# A minibinder against a DUF1569 domain-containing protein

Target, a DUF1569 domain-containing protein from Flammeovirga: MEIIDLVNQLSHYNKPNILLKKKSKVSAVGVDWHLYHSILSINKICEALLISNPNLFMSHFNIKWWIIKMIKKFPRGKAKAPKYVTNFGTIDQVIVDMEIEKSYQLLIDIDQLSTKHYFKHFVFGDLPLNDAKKLMMIHTQHHIDIIEDIIRN

Starting binder, 67 residues: QDEFDEEFFEMMAEEYMEMMKAMAEEMAKNIDPEQKKILEELLKSAKDEEEKLDVLLKFALYLYLNQ

Modelled complex:
């Protein structure tokens, strides 16, 4: 599974009748929010990777990050009710599509980076390219799971 | 811009902490009552959300190593 496969899956939810779906038992926000937040998060991490200076990368062992990578082999509970409330304003199909198109280009651009390009994470420290991609995968899958729970009959 | 991006990344960091907490809590659902009580006391004594996440992740590692 690659991050591009998840972006393609996010793109499939970008339909007006799906974007409007909400299920308060699952999440305080609807499909439109989860989709836009996911694609925006991917793009912001990619942009941070692209502007990073690999000469400034500081490799530190982070036990929290190591545990999270290791535990991902075990069944994890599905987080169904995120608590954050970032207001993106109006989220429609066109705005989401523009961000998805941006994502396709950004993912191509980061494929050309060296492994020492990094994303500075407040909790995990400097995440090199491959770890940043893994973080994007974990985060995006989390929101896809929520979207699926919202749309499931 | 820089202020929006900083606020956005701070929100993302909190989100990741909540995701990892939920994962660790899901793993802890089937632990015996004695272990559950110990975990709850450790979480109660944690000073902030970062310490709570640290407790949860270390406990999840303990469960992983003793499977």
């Amino acid at each position: 599974m690659e991050i591009i496969d998840l972006v393609n899956q996010l793109s499939h939810y970008n339909k007006p009748n799906i974007l409007l779906k909400k299920k308060s038992k699952v999440s305080a926000v609807g499909v439109d929010w989860h989709l836009y937040h996911s694609i925006l998060s991917i793009n912001k991490i990619c942009e941070a990777l692209l502007i990073s200076n690999p000469n400034l990368f500081m490799s530190h062992f982070n036990i929290k990050w190591w545990i999270i990578k290791m535990i991902k082999k075990f069944p994890r509970g599905k987080a169904k009710a995120p608590k954050y409330v970032t207001n993106f304003g109006t989220i429609d199909q066109v705005i989401v599509d523009m961000e998805i198109e941006k994502s396709y280009q950004l993912l191509i651009d980061i494929d050309q980076l060296s492994t020492k390009h990094y994303f500075k994470h407040f909790v995990f420290g400097d995440l090199p390219l491959n770890d940043a991609k893994k973080l994007m995968m974990i985060h995006t899958q989390h929101h896809i799971d929520i979207i699926e729970d919202i749309i499931r009959n | 811009q820089d202020e929006f991006d900083e606020e956005f990344f701070e929100m993302m960091a909190e989100e990741y902490m909540e995701m990892m907490k939920a994962m660790a809590e899901e793993m802890a659902k089937n632990i015996d009552p004695e272990q559950k009580k110990i975990l709850e006391e450790l979480l109660k004594s944690a000073k902030d959300e970062e310490e709570k996440l640290d407790v949860l992740l270390k406990f999840a590692l303990y469960l992983y190593l003793n499977q």

## The site

The binder's first helix lies across the target's Ser41, Lys44 and Ile45, a group of histidines (His37, His121, His139, His142, His143) and a loop carrying Phe122 and Val123. Its third helix meets the target's Lys64, Trp66 and Ile67.

Every structure and effect on binding described here is computed, not measured. Each variant makes substitutions in the baseline, the best binder so far, and is compared with it.

## Along the binder's first helix

With E3I, M12L and M17L, the modelled interface improves, and this variant becomes the baseline. Binder Leu12 keeps methionine's contacts with target Ser41 and Ile45 and adds His139. Binder Leu17 still meets target Val123, while position 3 has no lasting contact before or after. Leucine is hydrophobic like methionine but less flexible, which may help, although no single substitution can be credited.

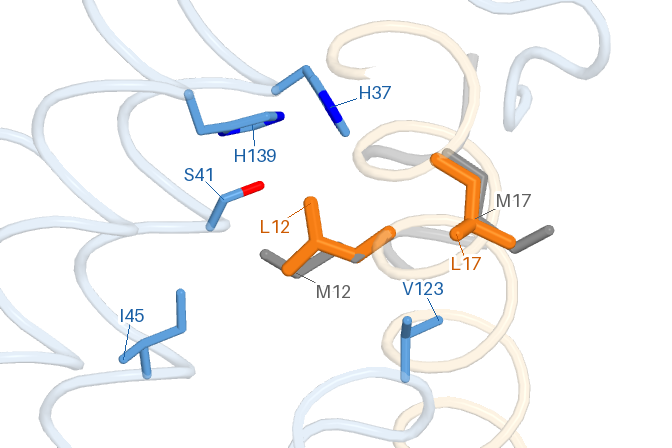
M12L and M17L near target Ser41, Ile45, Val123 and His139, with old side chains gray, new ones orange and target residues blue. The close-ups each come from a single predicted structure, whose polar contacts are dashed; the text counts only contacts that most of the models share.

F4Y with L12I scores below the baseline, and the binder can no longer be placed with confidence. Binder Phe4 only grazes target Lys44 and Thr86, whereas Leu12 rests against Ser41, Ile45 and His139. Isoleucine branches nearer the backbone and may fit this spot poorly, but the tyrosine could also be responsible.

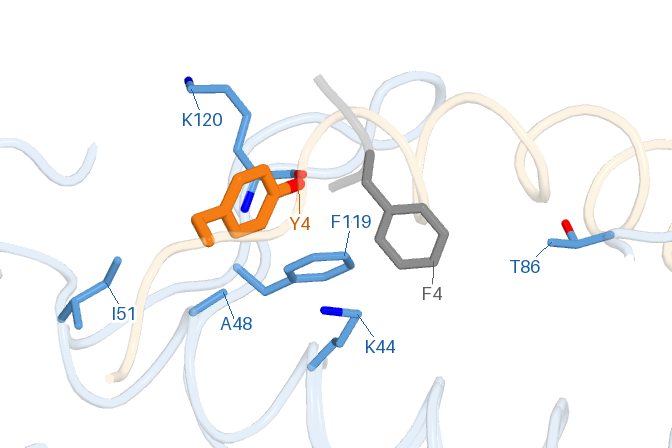
F4Y, laid onto the earlier pose, near target Lys44, Thr86 and Phe119.

F9E alone makes predicted affinity far lower, leaving no reliable binding mode. Binder Phe9 lies against target Lys44 and Phe119. Glutamate might seem a natural partner for lysine, but much of a lysine side chain is hydrocarbon, and this patch apparently needs nonpolar cover more than an opposite charge.

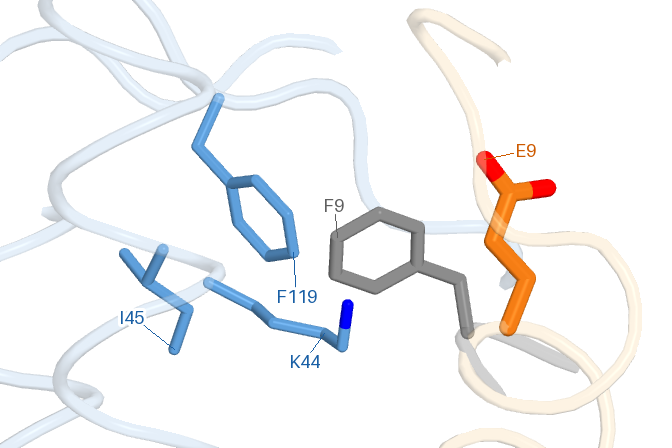
F9E beside target Lys44, Ile45 and Phe119.

## The target's histidines

The substitution Y16H is predicted to be helpful and enters the baseline. Binder His16 touches target His121, Leu135 and His139, as tyrosine does, and adds a hydrogen bond to His121. The smaller ring, with nitrogens that can donate or accept hydrogen bonds, seems better matched to this partly polar pocket.

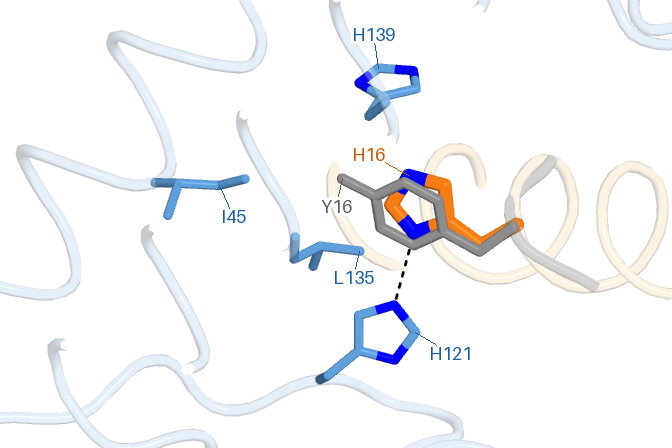
Y16H among target Ile45, His121, Leu135 and His139.

Combining F9P and E15Q puts the design far behind in the prediction. Binder Pro9 touches target Phe122 but gives up the phenylalanine's contacts with Lys44, Ala48 and Phe119; proline also tends to disrupt helices. Binder Gln15 keeps glutamate's hydrogen bonds to target His37 and His143 but loses His139 and Pro82. Given F9E, losing the aromatic ring could explain much of the drop.

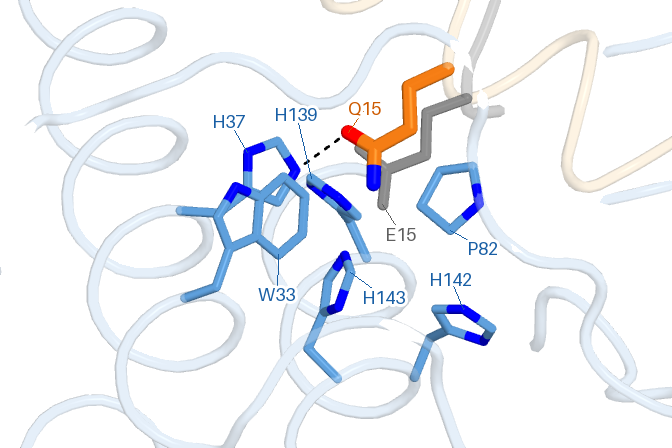
E15Q near target His37, Pro82, His139 and His143.

## Around the target's Lys64

Under L17F and L53Q, the modelled interface deteriorates. Binder Phe17 reaches the same target residues as leucine, Lys64 and Val123, but Gln53 lets go of Lys64, which Leu53 touches. Lost nonpolar contact along the lysine is a plausible cause, though the bulkier ring may contribute.

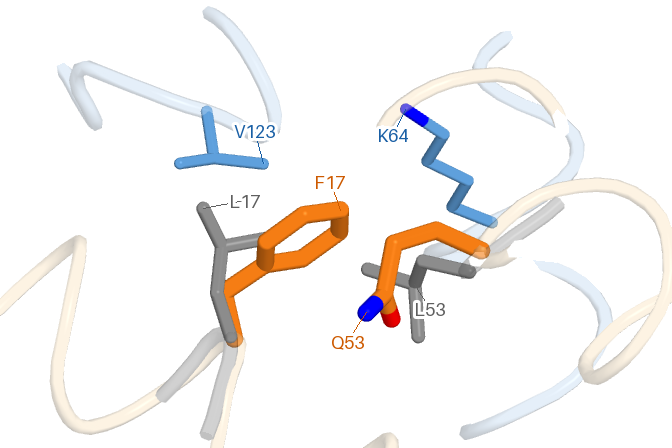
L17F and L53Q with target Lys64 and Val123.

A variant carrying A13G, M23I and L53V comes out behind in the prediction. Binder Gly13 only skims target Phe122, where alanine makes proper contact. Binder Ile23 retains target Ile71 and Pro75 but loses Ile68 and Phe74, and Val53 hardly reaches Lys64. Each side chain is shorter, so thinner packing is a likely explanation.

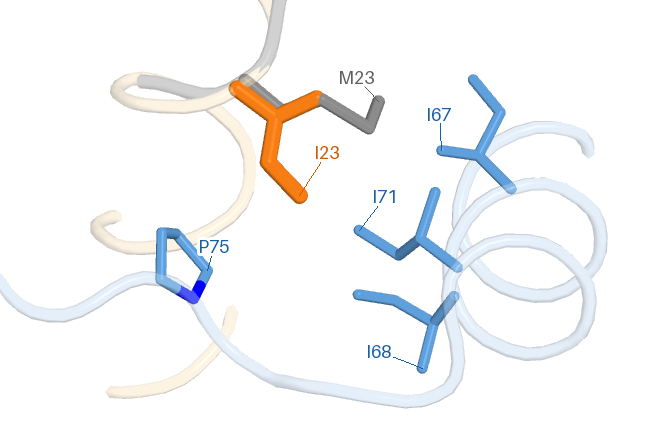
M23I near target Ile67, Ile68, Ile71 and Pro75, with the old binder laid onto the new pose.

Predicted affinity is higher with E50N and L53I, and both are carried forward. Binder Glu50, which forms a salt bridge with target Lys64 in the starting model, only brushes it in the baseline; Asn50 makes a hydrogen bond to it. Binder Ile53 preserves the contact with Lys64 that glutamine loses and valine weakens. The lysine seems to suit a polar partner backed by a sufficiently large aliphatic neighbour.

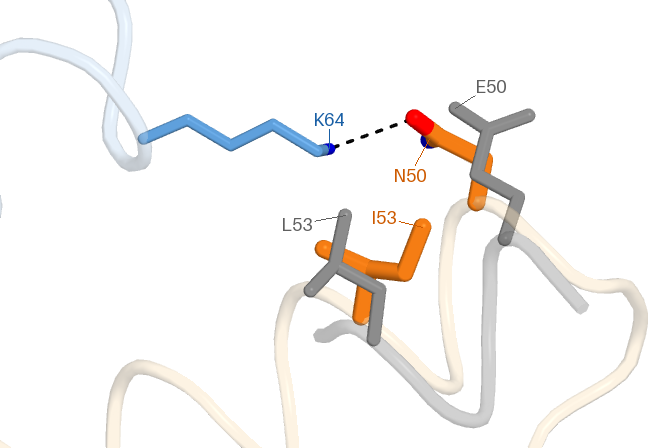
L53I and E50N around target Lys64.

The pair E15K and D54E scores far below the baseline, with no trustworthy placement of the binder. Binder Glu15 hydrogen-bonds to target His37, His139 and His143, and Asp54 forms a salt bridge with Lys64. D54E keeps its charge, whereas E15K reverses one and removes a hydrogen-bond acceptor, making it the likelier culprit.

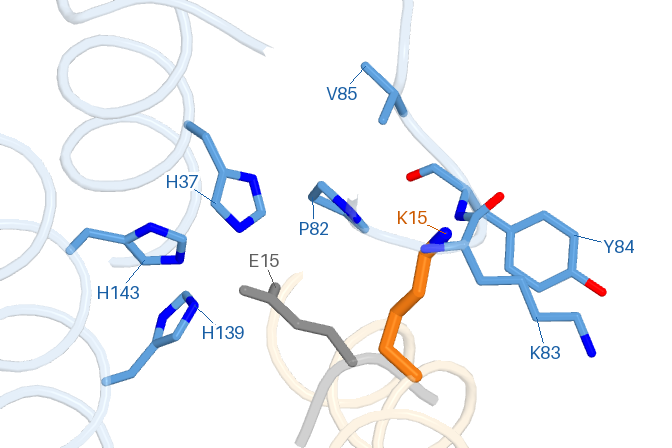
E15K, laid onto the earlier pose, near target His37, Tyr84, His139 and His143.

## The target's loops

On its own, E10M is predicted to be harmless but brings no gain, so the baseline stands. Binder Glu10 and Met10 both lean on target Phe122. This contact probably needs only the hydrocarbon stretch that the two side chains share.

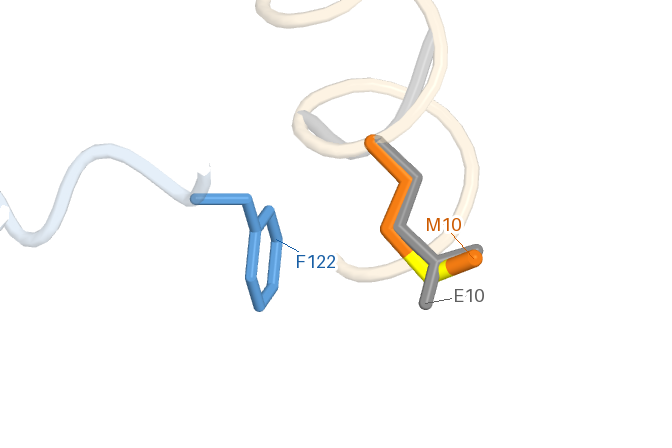
E10M beside target Phe122.

A13G together with L61V lowers predicted affinity. Binder Gly13 again weakens the contact with target Phe122, and glycine may also loosen the helix. Binder Val61 loses leucine's hold on target Trp66 and Ile67 and merely grazes Ile63. Either loss of hydrophobic surface could account for the result.

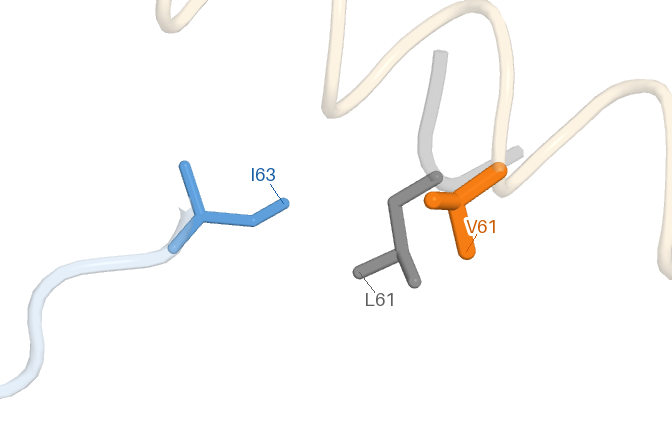
L61V near target Ile63, with the old binder laid onto the new pose.

With M19Y and E34G, the design comes out ahead in the prediction and becomes the baseline. Binder Met19 touches target Phe74, His139 and His142; Tyr19 exchanges His139 for Pro75 and adds a hydrogen bond to His142. A ring with a hydroxyl suits this meeting of nonpolar loop and histidine. Binder position 34 has no stable target contact either way, so tyrosine is the likelier contributor. Binder Glu15 also loses target His139, suggesting that this contact is dispensable.

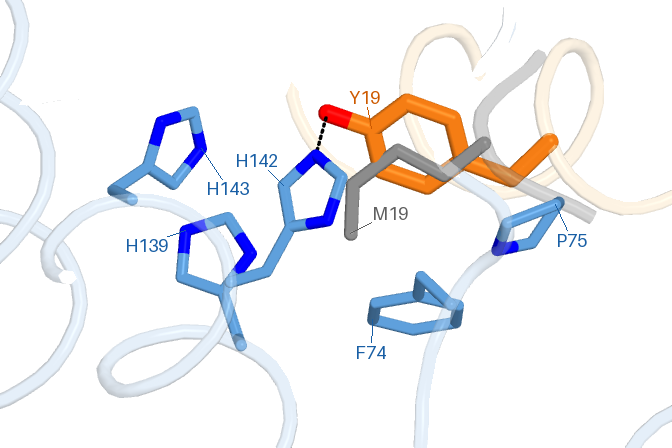
M19Y among target Phe74, Pro75, His139 and His142.

## The middle of the binder's first helix

The modelled interface deteriorates sharply with L12D and E15Y, and the binder's position becomes uncertain. In the baseline, binder Leu12 covers target Ile45, and Glu15 hydrogen-bonds to His37 and His143. Aspartate would bring charge to a hydrophobic contact, and tyrosine would put a bulky ring in place of a carboxylate. Either could be damaging.

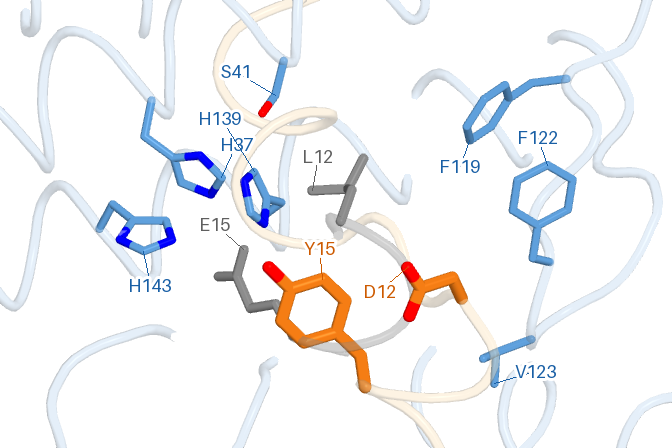
E15Y and L12D, laid onto the earlier pose, near target His37, Ser41, His139 and His143.

E6D, L12G and E15D are together predicted to be very harmful, yielding no dependable complex. In the baseline, binder Glu6 touches target Phe122, Leu12 meets Ile45, and Glu15 reaches His37 and His143. The aspartates keep the charge but shorten the reach, while glycine removes the side chain altogether. Their separate effects cannot be resolved.

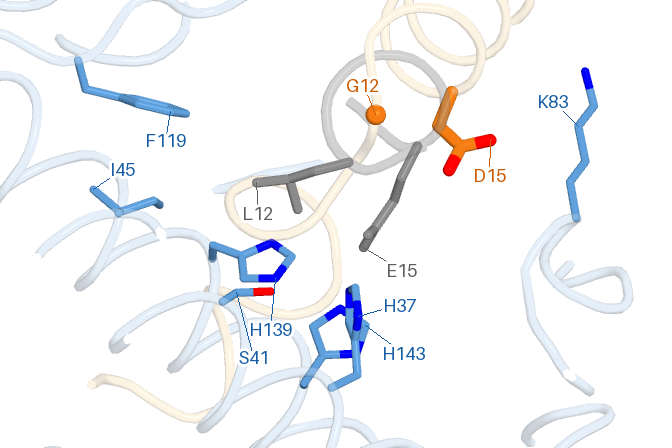
E15D and L12G, laid onto the earlier pose, near target His37, Ile45, His139 and His143.

E10M with A13H scores about level with the baseline and is not kept. Binder Met10 now leaves target Phe122 and only brushes Tyr84. Binder His13 keeps alanine's contact with target Phe122 and trades Val123 for His121. Position 13 thus seems to accept a larger side chain, whereas both variants with glycine there fall behind.

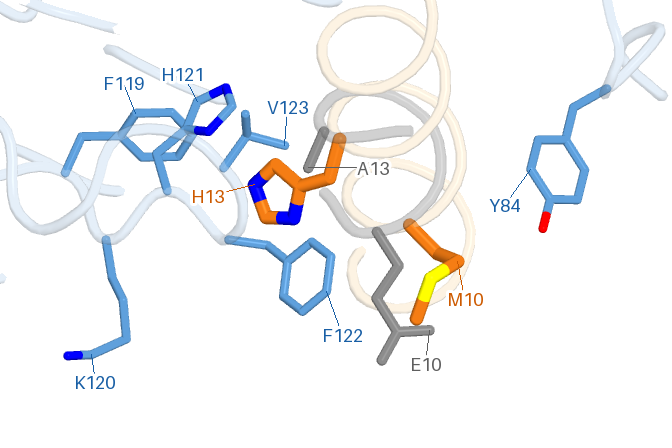
A13H and E10M near target Tyr84, His121, Phe122 and Val123.

For F8L, E15K and L17F, predicted affinity is far lower, and no convincing pose emerges. In the baseline, binder Phe8 covers target Leu40, Ser41 and Lys44, Glu15 bonds to His37 and His143, and Leu17 touches Lys64 and Val123. Leucine at position 8 would offer less surface, and both E15K and L17F appear in earlier variants that score poorly, so the blame may be shared.

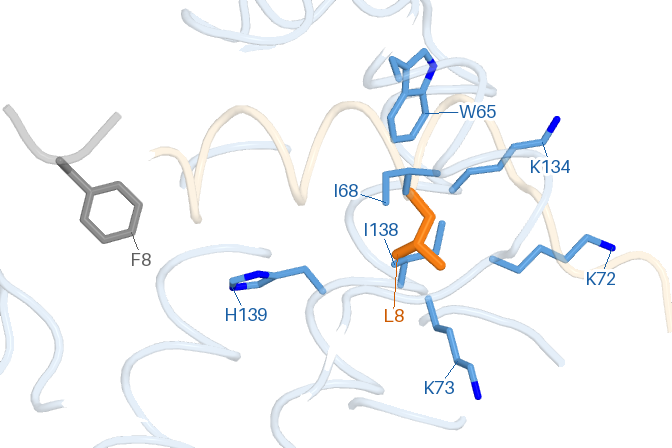
F8L, laid onto the earlier pose, with target Trp65, Ile68, Lys72 and His139 among the residues drawn.

## The interface as a whole

The best design carries E3I, M12L, Y16H, M17L, M19Y, E34G, E50N and L53I. It scores far above the starting binder, and its interface is predicted with confidence.

Final sequence: QDIFDEEFFEMLAEEHLEYMKAMAEEMAKNIDPGQKKILEELLKSAKDENEKIDVLLKFALYLYLNQ

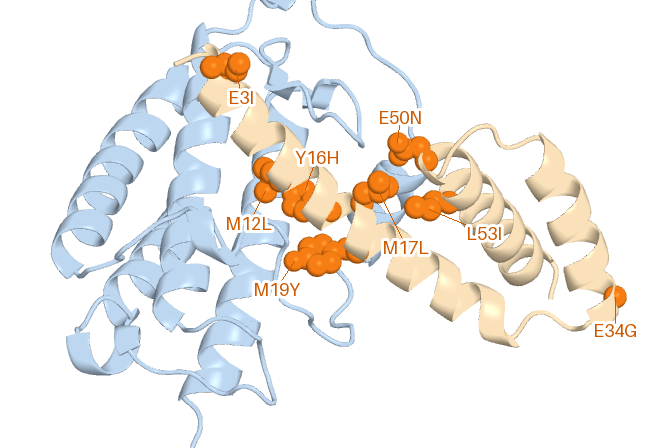
The final complex, with the target pale blue, the binder pale orange and side chains that differ from the start as orange spheres.

The predictions favor a first helix that combines hydrophobic cover with well-placed hydrogen bonds. Binder Phe9, against target Lys44 and Phe119, is the best-supported anchor. Beside it, binder Phe8 covers target Leu40 and Ser41, Leu12 meets Ile45, Leu17 meets Val123, and the long Met23 reaches Ile71 and Pro75.

The target's histidines appear to want polar partners: binder His16 for target His121 and His139, Tyr19 for His142, and Glu15 for His37 and His143. Every variant that replaces Glu15 scores far lower, although each also carries other substitutions.

On the binder's third helix, the predictions favor surrounding target Lys64 with polar Asn50, acidic Asp54 and aliphatic Ile53 and Leu57, while Leu61 rests against target Trp66. Binder position 10 tolerates glutamate or methionine, and position 13 appears to take alanine or histidine.

The predictions argue against charge or proline at binder position 9. With less certainty, because these changes come in combinations, they also disfavor isoleucine, aspartate or glycine at 12, glycine at 13, replacing the glutamate at 15, phenylalanine at 17, glutamine at 53, and shorter side chains at 23, 53 and 61.